Side-chain changes in an antibody Fv designed against ThiS

The target is the thiamine biosynthesis protein ThiS from Verrucomicrobiota (residues unprefixed below): MAAKVIVFMNGKARQVNSDRTVMEIVGEMKLEPSSVLVERNGEALLRQEWGEKKVEHGDRLEFVKVVAGG

The starting Fv, with heavy (H:) and light (L:) chains each numbered sequentially, is: VH: QVQLVESGGGLIQPGGSLRLSCAVSGFTVSGNAMTWVRQAPGKGLEWVSVIQEDGDTDYADSVVGRFTISRDNSKNTLYLQMNSLRAEDTAVYYCASLVEFDSGSKYFAYWGQGTLVTVSS VL: DIQMTQSPSTLSASVGDRVTITCRASQSISKSLAWYQQKPGKAPKLLIYDASSLLSGVPSRFSGSGSGTEFTLTISSLQPDDFATYYCQQRYGSSPFTFGQGTKVDIK

Backbone model:
Amino acid sequence: MAAKVIVFMNGKARQVNSDRTVMEIVGEMKLEPSSVLVERNGEALLRQEWGEKKVEHGDRLEFVKVVAGG
Amino acid sequence: QVQLVESGGGLIQPGGSLRLSCAVSGFTVSGNAMTWVRQAPGKGLEWVSVIQEDGDTDYADSVVGRFTISRDNSKNTLYLQMNSLRAEDTAVYYCASLVEFDSGSKYFAYWGQGTLVTVSS
Amino acid sequence: DIQMTQSPSTLSASVGDRVTITCRASQSISKSLAWYQQKPGKAPKLLIYDASSLLSGVPSRFSGSGSGTEFTLTISSLQPDDFATYYCQQRYGSSPFTFGQGTKVDIK
Repeated sequence: MAAKVIVFMNGKARQVNSDRTVMEIVGEMKLEPSSVLVERNGEALLRQEWGEKKVEHGDRLEFVKVVAGG
Repeated sequence: QVQLVESGGGLIQPGGSLRLSCAVSGFTVSGNAMTWVRQAPGKGLEWVSVIQEDGDTDYADSVVGRFTISRDNSKNTLYLQMNSLRAEDTAVYYCASLVEFDSGSKYFAYWGQGTLVTVSS
Repeated sequence: DIQMTQSPSTLSASVGDRVTITCRASQSISKSLAWYQQKPGKAPKLLIYDASSLLSGVPSRFSGSGSGTEFTLTISSLQPDDFATYYCQQRYGSSPFTFGQGTKVDIK
């Protein structure tokens, strides 16, 4: 059974189940995967990891739009 | 690390004013509903005020017209302006955040450690 | 406003005891009820939400039940860390957000 955890998404706290992946959260936020970068707890999370990385209690997720030329 | 730190408490005479602050780290005050809850010495918990994500506010009947909740999003800080203080306002004042849970209900999931306000002659 | 009444106000128990605390709402609140634990000099801690759901990190000896107007918090086998005051809180609709008056669990 998935645990009941609290995560932070761009500074907003929300309770989710711990079986939720970063990719699923990106989808819930209606973000295009190709247009965003994700930091987890201050560290960049590689795009190929998003489908496997499940959230943990207290995770701080920052979603940043990719700007061309950057 | 989530941290809520209240300050501004102290001893004040009836009729006086104080402003409490709650410095927040780990999440944004603008993105989350924020509350004040108080506890008189040896008594239970009493909700005081809420400011919603959209800025809407509400107050307990015991404080409406005397207390004002506000926030400064650039400093990530919640405030409670307390005017016309009375002896019955003596309490530890906690700031707390509401978190939306999977049912859609919000519960007070993060709390500061409180600041004491004593209203006495 | 919805009034929340807890019973008992105080109870004495020994390590290993089964403890049950009751909370009654003055009108139906469906399952919109939380339980908090508070130790002296500390802020309350959320244990249970939606009447029966445990937050991650809360020991499994804690359980909640009920719906409507009658709710219980149960500690199946009391541990030294569980001596505290417990509050219920209704979250039905908008403010005000009312708490029960608290139940102090003391060591026997």

All structures and binding outcomes described here are computed predictions, not measurements.

Mutant 1. Relative to the starting design, H:Gly31Ala with L:Ser53Asp is predicted to strengthen the association with the target. In CDR-H1, H:Ala31 keeps the backbone hydrogen bond to Lys12 and adds packing against that lysine, while H:Thr28 loses a hydrogen bond to the Gly11 backbone. Neither serine nor aspartate at L:53, in CDR-L2, makes a lasting contact. The added methyl may help, but the changes are not tested separately. Both carry forward in what becomes the incumbent, the best design so far.

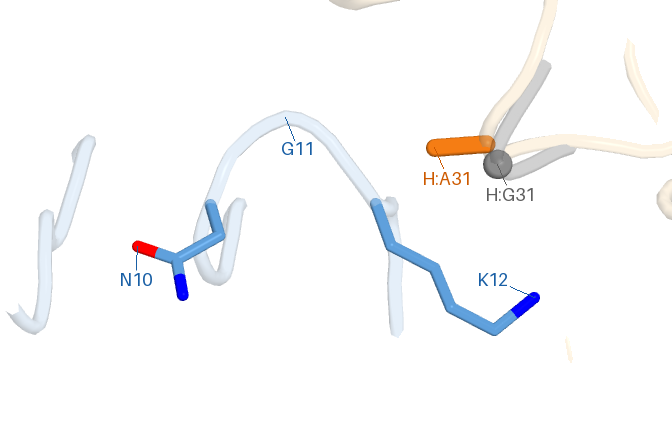
H:Gly31Ala beside Asn10, Gly11 and Lys12, with the old side chain in gray, the new in orange and target residues in blue. Here and below, any dashes link polar atoms that lie close in one sampled model; the discussion ignores those that don't recur across predictions.

Mutant 2. The change is H:Val99Glu, and predicted binding worsens sharply. In CDR-H3, the valine packs against Ile6, Ala13 and Arg14, whereas the glutamate mutant cannot be placed reliably on the target. A carboxylate is probably costly to bury in this largely nonpolar contact, even with an arginine nearby.

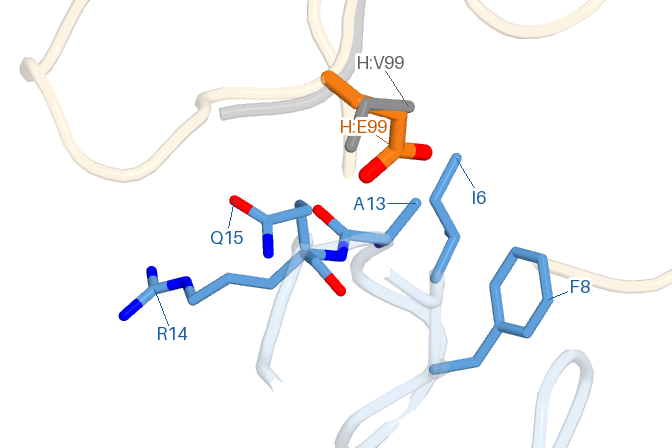
H:Val99Glu laid onto the earlier design's pose, with Ile6, Phe8, Ala13, Arg14 and Gln15.

Mutant 3. Against the incumbent, H:Ala31Gly with H:Val99Phe likely loses on predicted binding, and by a wide margin. The reversion removes the methyl that rests on Lys12, and the phenylalanine brings a large ring to the valine's site. No dependable binding mode emerges. Crowding at H:99 is plausible, since the starting design accommodates H:Gly31, but the ring is not tested alone.

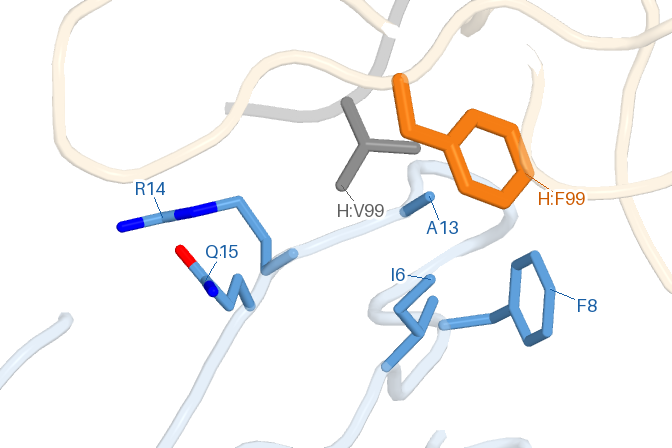
H:Val99Phe with Ile6, Phe8, Ala13, Arg14 and Gln15.

Mutant 4. Relative to the incumbent, H:Val99Ile is predicted to weaken the association. Isoleucine still packs on Ala13 and Arg14 but no longer on Ile6. It shares valine's nonpolar, β-branched character, so the result suggests that even one more carbon fits poorly here.

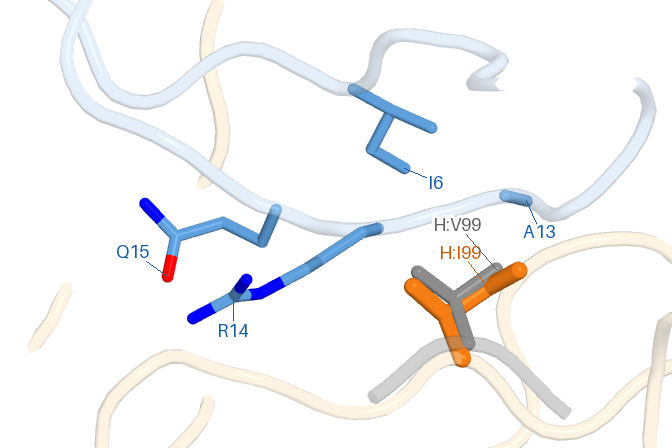
H:Val99Ile with Ile6, Ala13, Arg14 and Gln15.

Mutant 5. The changes are H:Glu100Phe and L:Leu55Asn, and computed binding falls steeply. In the incumbent, H:Glu100 pairs its backbone with that of Gln15, and L:Leu55 in CDR-L2 covers Ile6. The mutant's placement is too uncertain to assign contacts. The loss of an acid facing a basic surface, or a polar amide set against Ile6, could each be responsible.

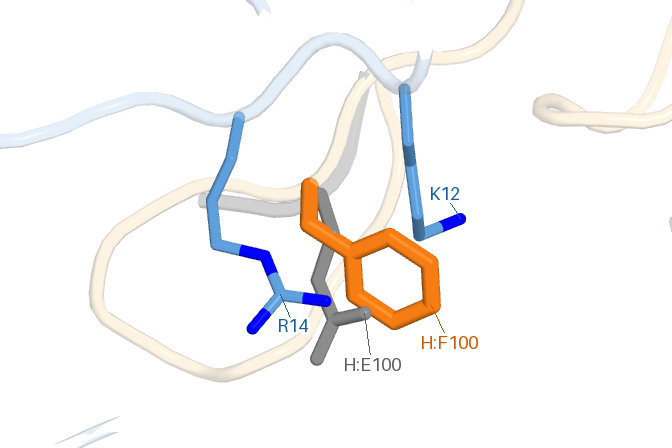
H:Glu100Phe laid onto the earlier design's pose, with Lys12 and Arg14.

Mutant 6. Against the incumbent, L:Tyr49Val with L:Leu55Val likely ties on predicted binding. The framework tyrosine packs on Lys4 and the leucine on Ile6; the shorter L:Val49 only grazes Lys4, and L:Val55 merely brushes Ala3, Lys4 and His57. CDR-H3 appears to compensate: H:Phe101 now packs on Lys4 and Ile6, and H:Asp102 forms a salt bridge with Lys4, although H:Glu100 loses its backbone pairing with Gln15. Neither change is kept.

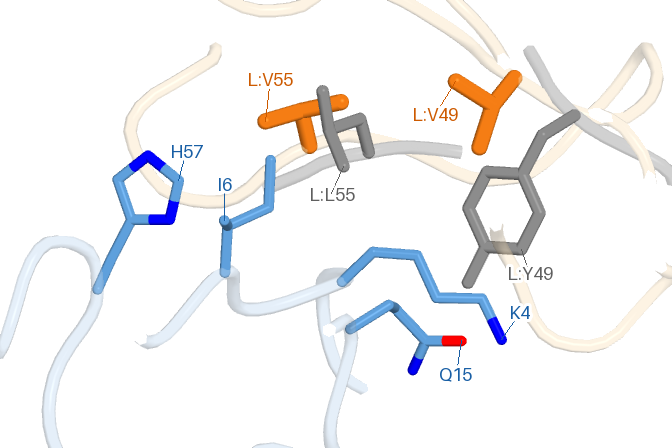
L:Tyr49Val and L:Leu55Val with Lys4, Ile6, Gln15 and His57.

Mutant 7. Relative to the incumbent, L:Tyr49Phe is predicted to strengthen the association greatly. Without its hydroxyl, the ring packs on Gln15 as well as Lys4. H:Asp102 gains a backbone pairing with Gln15 and a salt bridge with Arg20, and L:Asp53 now rests on Lys4, while H:Val99 loses contact with Ile6. Removing the hydroxyl may let the ring and CDR-H3 settle more snugly around Gln15. This mutant becomes the incumbent.

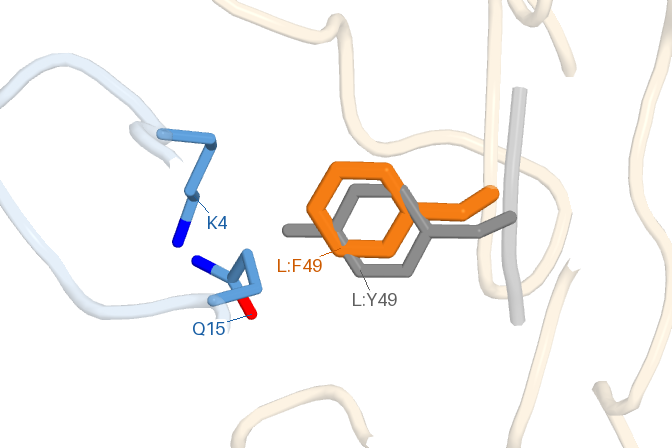
L:Tyr49Phe with Lys4 and Gln15.

Mutant 8. With H:Phe101Pro, predicted binding deteriorates markedly. The phenylalanine packs on Gln15, and the proline mutant has no well-defined position on the target. Proline removes the aromatic surface and constrains the backbone between H:Glu100 and H:Asp102, both of which hydrogen-bond to Gln15. Either effect could unseat the loop.

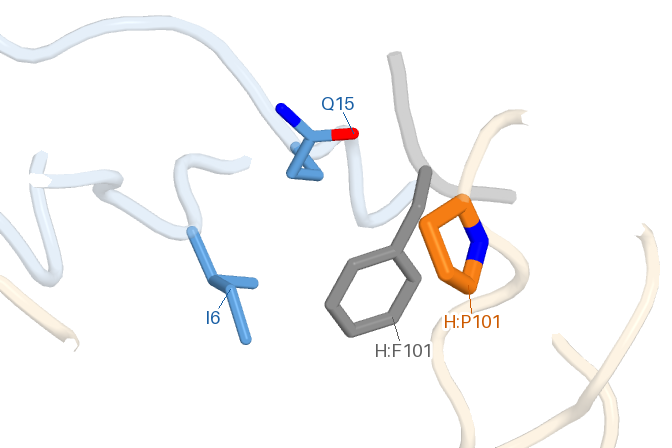
H:Phe101Pro with Ile6 and Gln15.

Mutant 9. Against the incumbent, H:Asn32Lys likely loses heavily on predicted binding. The CDR-H1 asparagine hydrogen-bonds to the backbone of Gly11 and Ala13 and packs on Lys12; with lysine, no reliable complex is modelled. A long cationic side chain probably cannot reproduce the amide's short-range geometry, and it brings like charge toward Lys12 and Arg14.

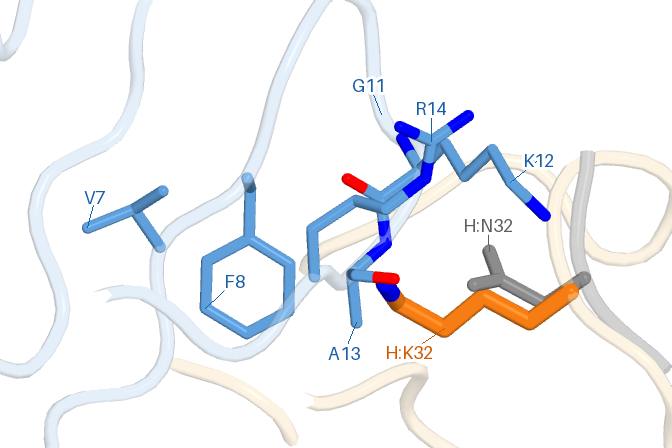
H:Asn32Lys laid onto the earlier design's pose, with Phe8, Gly11, Lys12, Ala13 and Arg14 among the residues drawn.

Mutant 10. Relative to the incumbent, H:Asp102Ile weakens the computed association. Isoleucine keeps a backbone hydrogen bond to Gln15 and packs on Gln15 and Val16, and H:Val99 regains Ile6. However, the Arg20 salt bridge and the backbone-to-backbone pairing with Gln15 disappear. The nonpolar contacts apparently do not repay the polar ones lost.

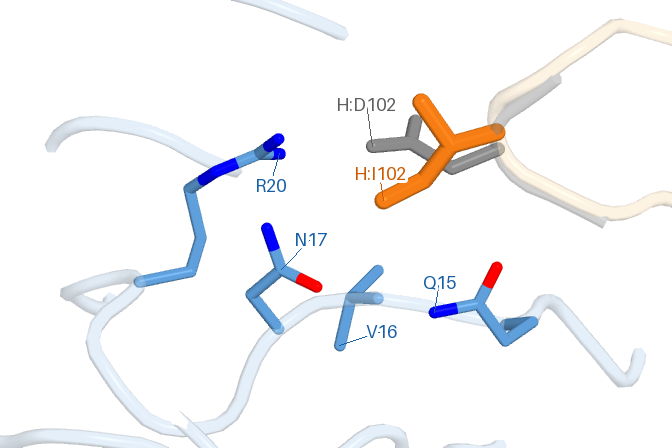
H:Asp102Ile with Gln15, Val16, Asn17 and Arg20.

Mutant 11. The change is H:Glu53Trp, in CDR-H2, and predicted binding worsens. The glutamate forms a salt bridge with Lys12, whereas the tryptophan finds no persistent partner. H:Ala31 also loses its backbone hydrogen bond to Lys12, which suggests that the acid helps hold the lysine where CDR-H1 can reach it.

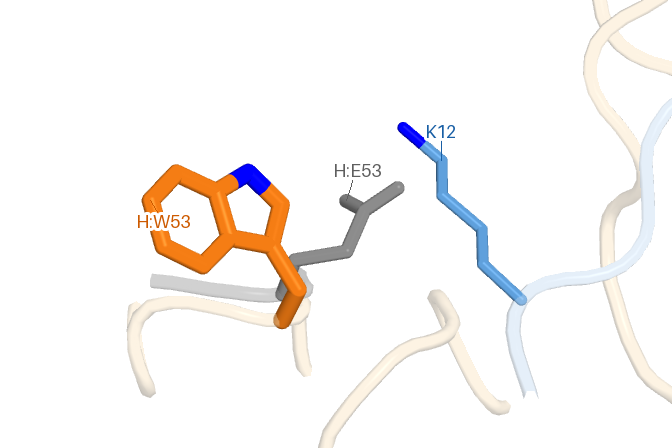
H:Glu53Trp with Lys12.

Mutant 12. Against the incumbent, L:Phe49Trp likely loses a great deal in predicted binding. The indole still packs on Lys4 and Gln15, but the neighbouring gains of mutant 7 are undone. H:Asp102 loses its Gln15 backbone pairing and Arg20 salt bridge, and L:Asp53 leaves Lys4, while H:Val99 returns to Ile6. Tryptophan, like tyrosine, is larger and more polar than phenylalanine, and may prevent the same close fit.

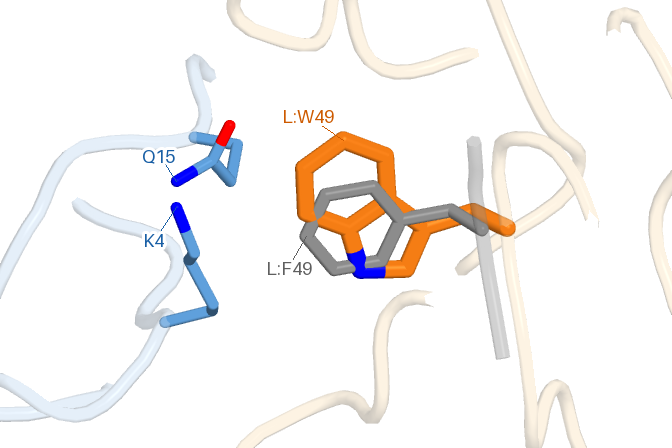
L:Phe49Trp with Lys4 and Gln15.

Mutant 13. Relative to the incumbent, H:Val99Met is predicted to weaken the association severely. Methionine reaches Ile6 and Gln15 in addition to the valine's Ala13 and Arg14, and L:Leu55 picks up His57. Yet both H:Glu100 and H:Asp102 lose their backbone pairing with Gln15, and the Arg20 salt bridge breaks. The longer side chain seems to gain its packing by pushing CDR-H3 off the target strand.

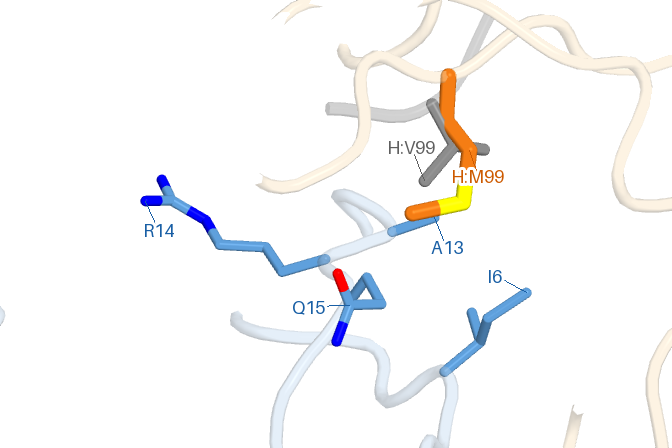
H:Val99Met with Ile6, Ala13, Arg14 and Gln15.

Mutant 14. The changes are H:Glu100Thr and L:Asp53Glu, and modelled binding declines. Locally both look favorable: the threonine keeps the Gln15 backbone pairing and packs on Arg14, and the longer acid at L:53 turns packing against Lys4 into a salt bridge. H:Val99 also regains Ile6. The loss of the backbone pairing between H:Asp102 and Gln15 may outweigh these gains, but it cannot be assigned to either change.

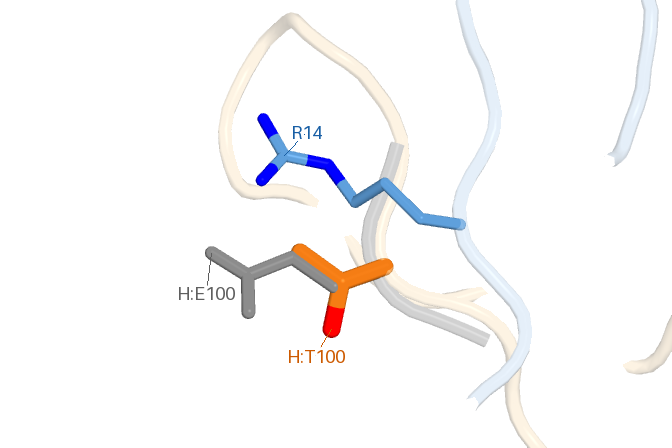
H:Glu100Thr with Arg14.

Mutant 15. Against the incumbent, H:Phe27Tyr likely loses on predicted binding. This CDR-H1 ring continues to pack on Phe8 and now also touches Ala13, so the contacts do not explain the decline. One possibility is that the hydroxyl is partly buried without a hydrogen-bonding partner.

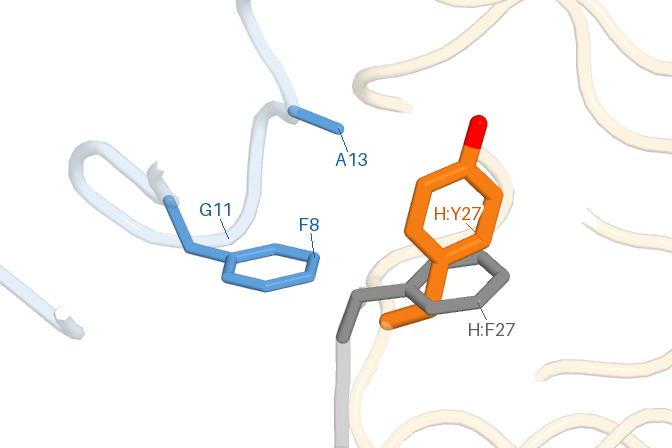
H:Phe27Tyr with Phe8, Gly11 and Ala13.

Mutant 16. Relative to the incumbent, H:Val99Leu greatly weakens the predicted association. Leucine keeps Ala13 and reaches Ile6 but gives up Arg14, a modest exchange for so large a decline. Every replacement tried at H:99 is larger than valine, and isoleucine, the only β-branched one, is the only one to avoid a severe loss. The site appears to select for compact shape as well as nonpolar character.

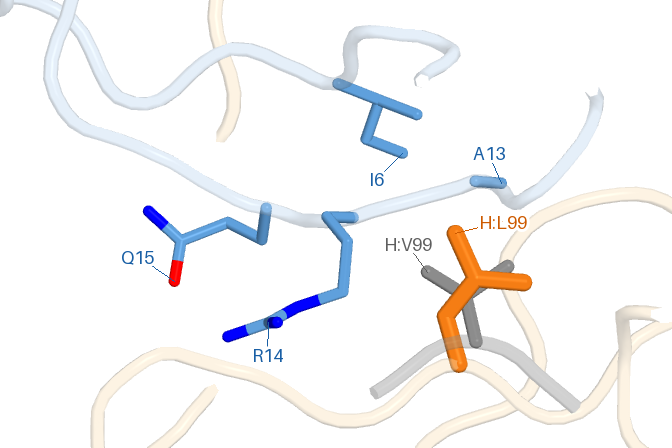
H:Val99Leu with Ile6, Ala13, Arg14 and Gln15.

Mutant 17. With H:Asn32Thr, computed binding drops sharply. Threonine retains none of the asparagine's contacts with Gly11, Lys12 and Ala13. The loss spreads: H:Thr28 stops packing on Gly11, and Lys12 loses both its hydrogen bond from the H:Ala31 backbone and its salt bridge with H:Glu53. Since the shorter threonine and the longer lysine both fare badly, the asparagine amide probably anchors this whole region.

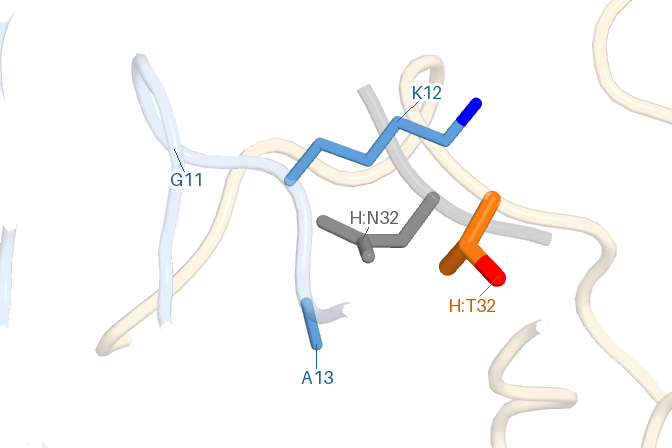
H:Asn32Thr with Gly11, Lys12 and Ala13.

Mutant 18. Against the incumbent, L:Ser56Tyr likely wins on predicted binding. Like the serine, this CDR-L2 tyrosine pairs its backbone with Lys4 and packs on Val5 and His57. The unchanged partners do not explain the gain, although a ring could cover them more fully. The change is kept.

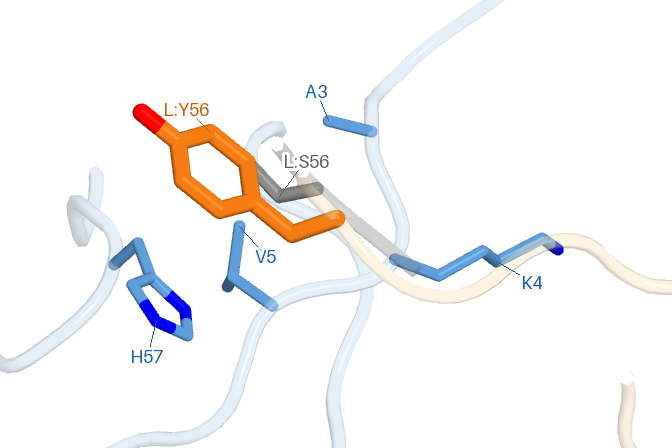
L:Ser56Tyr with Ala3, Lys4, Val5 and His57.

Mutant 18 is the best design overall. It carries H:Gly31Ala, L:Tyr49Phe, L:Ser53Asp and L:Ser56Tyr, has a confidently modelled interface, and is predicted to bind far better than the starting Fv.

Its sequence is: VH: QVQLVESGGGLIQPGGSLRLSCAVSGFTVSANAMTWVRQAPGKGLEWVSVIQEDGDTDYADSVVGRFTISRDNSKNTLYLQMNSLRAEDTAVYYCASLVEFDSGSKYFAYWGQGTLVTVSS VL: DIQMTQSPSTLSASVGDRVTITCRASQSISKSLAWYQQKPGKAPKLLIFDASDLLYGVPSRFSGSGSGTEFTLTISSLQPDDFATYYCQQRYGSSPFTFGQGTKVDIK

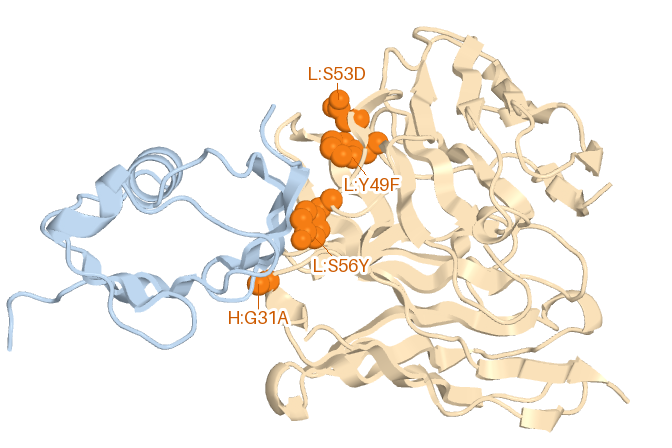
The final complex, with the target in pale blue, the binder in pale orange and the side chains that differ from the start as orange spheres.

For this target, the predictions favor a binder that hydrogen-bonds to the backbone from Gly11 to Gln15 and sets acids against the basic side chains there. At one end, this calls for asparagine at H:32 and glutamate at H:53 opposite Lys12, with alanine accommodated at H:31. At the other, H:Glu100 and H:Asp102 pair with the Gln15 backbone on either side of H:Phe101, and in the final model the aspartate forms salt bridges with Arg14 and Arg20.

The nonpolar contacts favor closely fitted side chains: valine at H:99 against Ile6, Ala13 and Arg14, phenylalanine at H:27 against Phe8, and phenylalanine at L:49 against Lys4 and Gln15. H:Val2, H:Tyr110 and L:Leu55 complete the cover over Phe8 and Ile6, and tyrosine is preferred to serine at L:56, beside Val5 and His57. The predictions disfavor extra bulk or charge at H:99, tyrosine or tryptophan at L:49, a hydroxyl on the H:27 ring, proline at H:101, lysine or threonine at H:32, and hydrophobic replacements for the acids at H:53 and H:102. Added packing is not favored when it costs the backbone pairing with Gln15.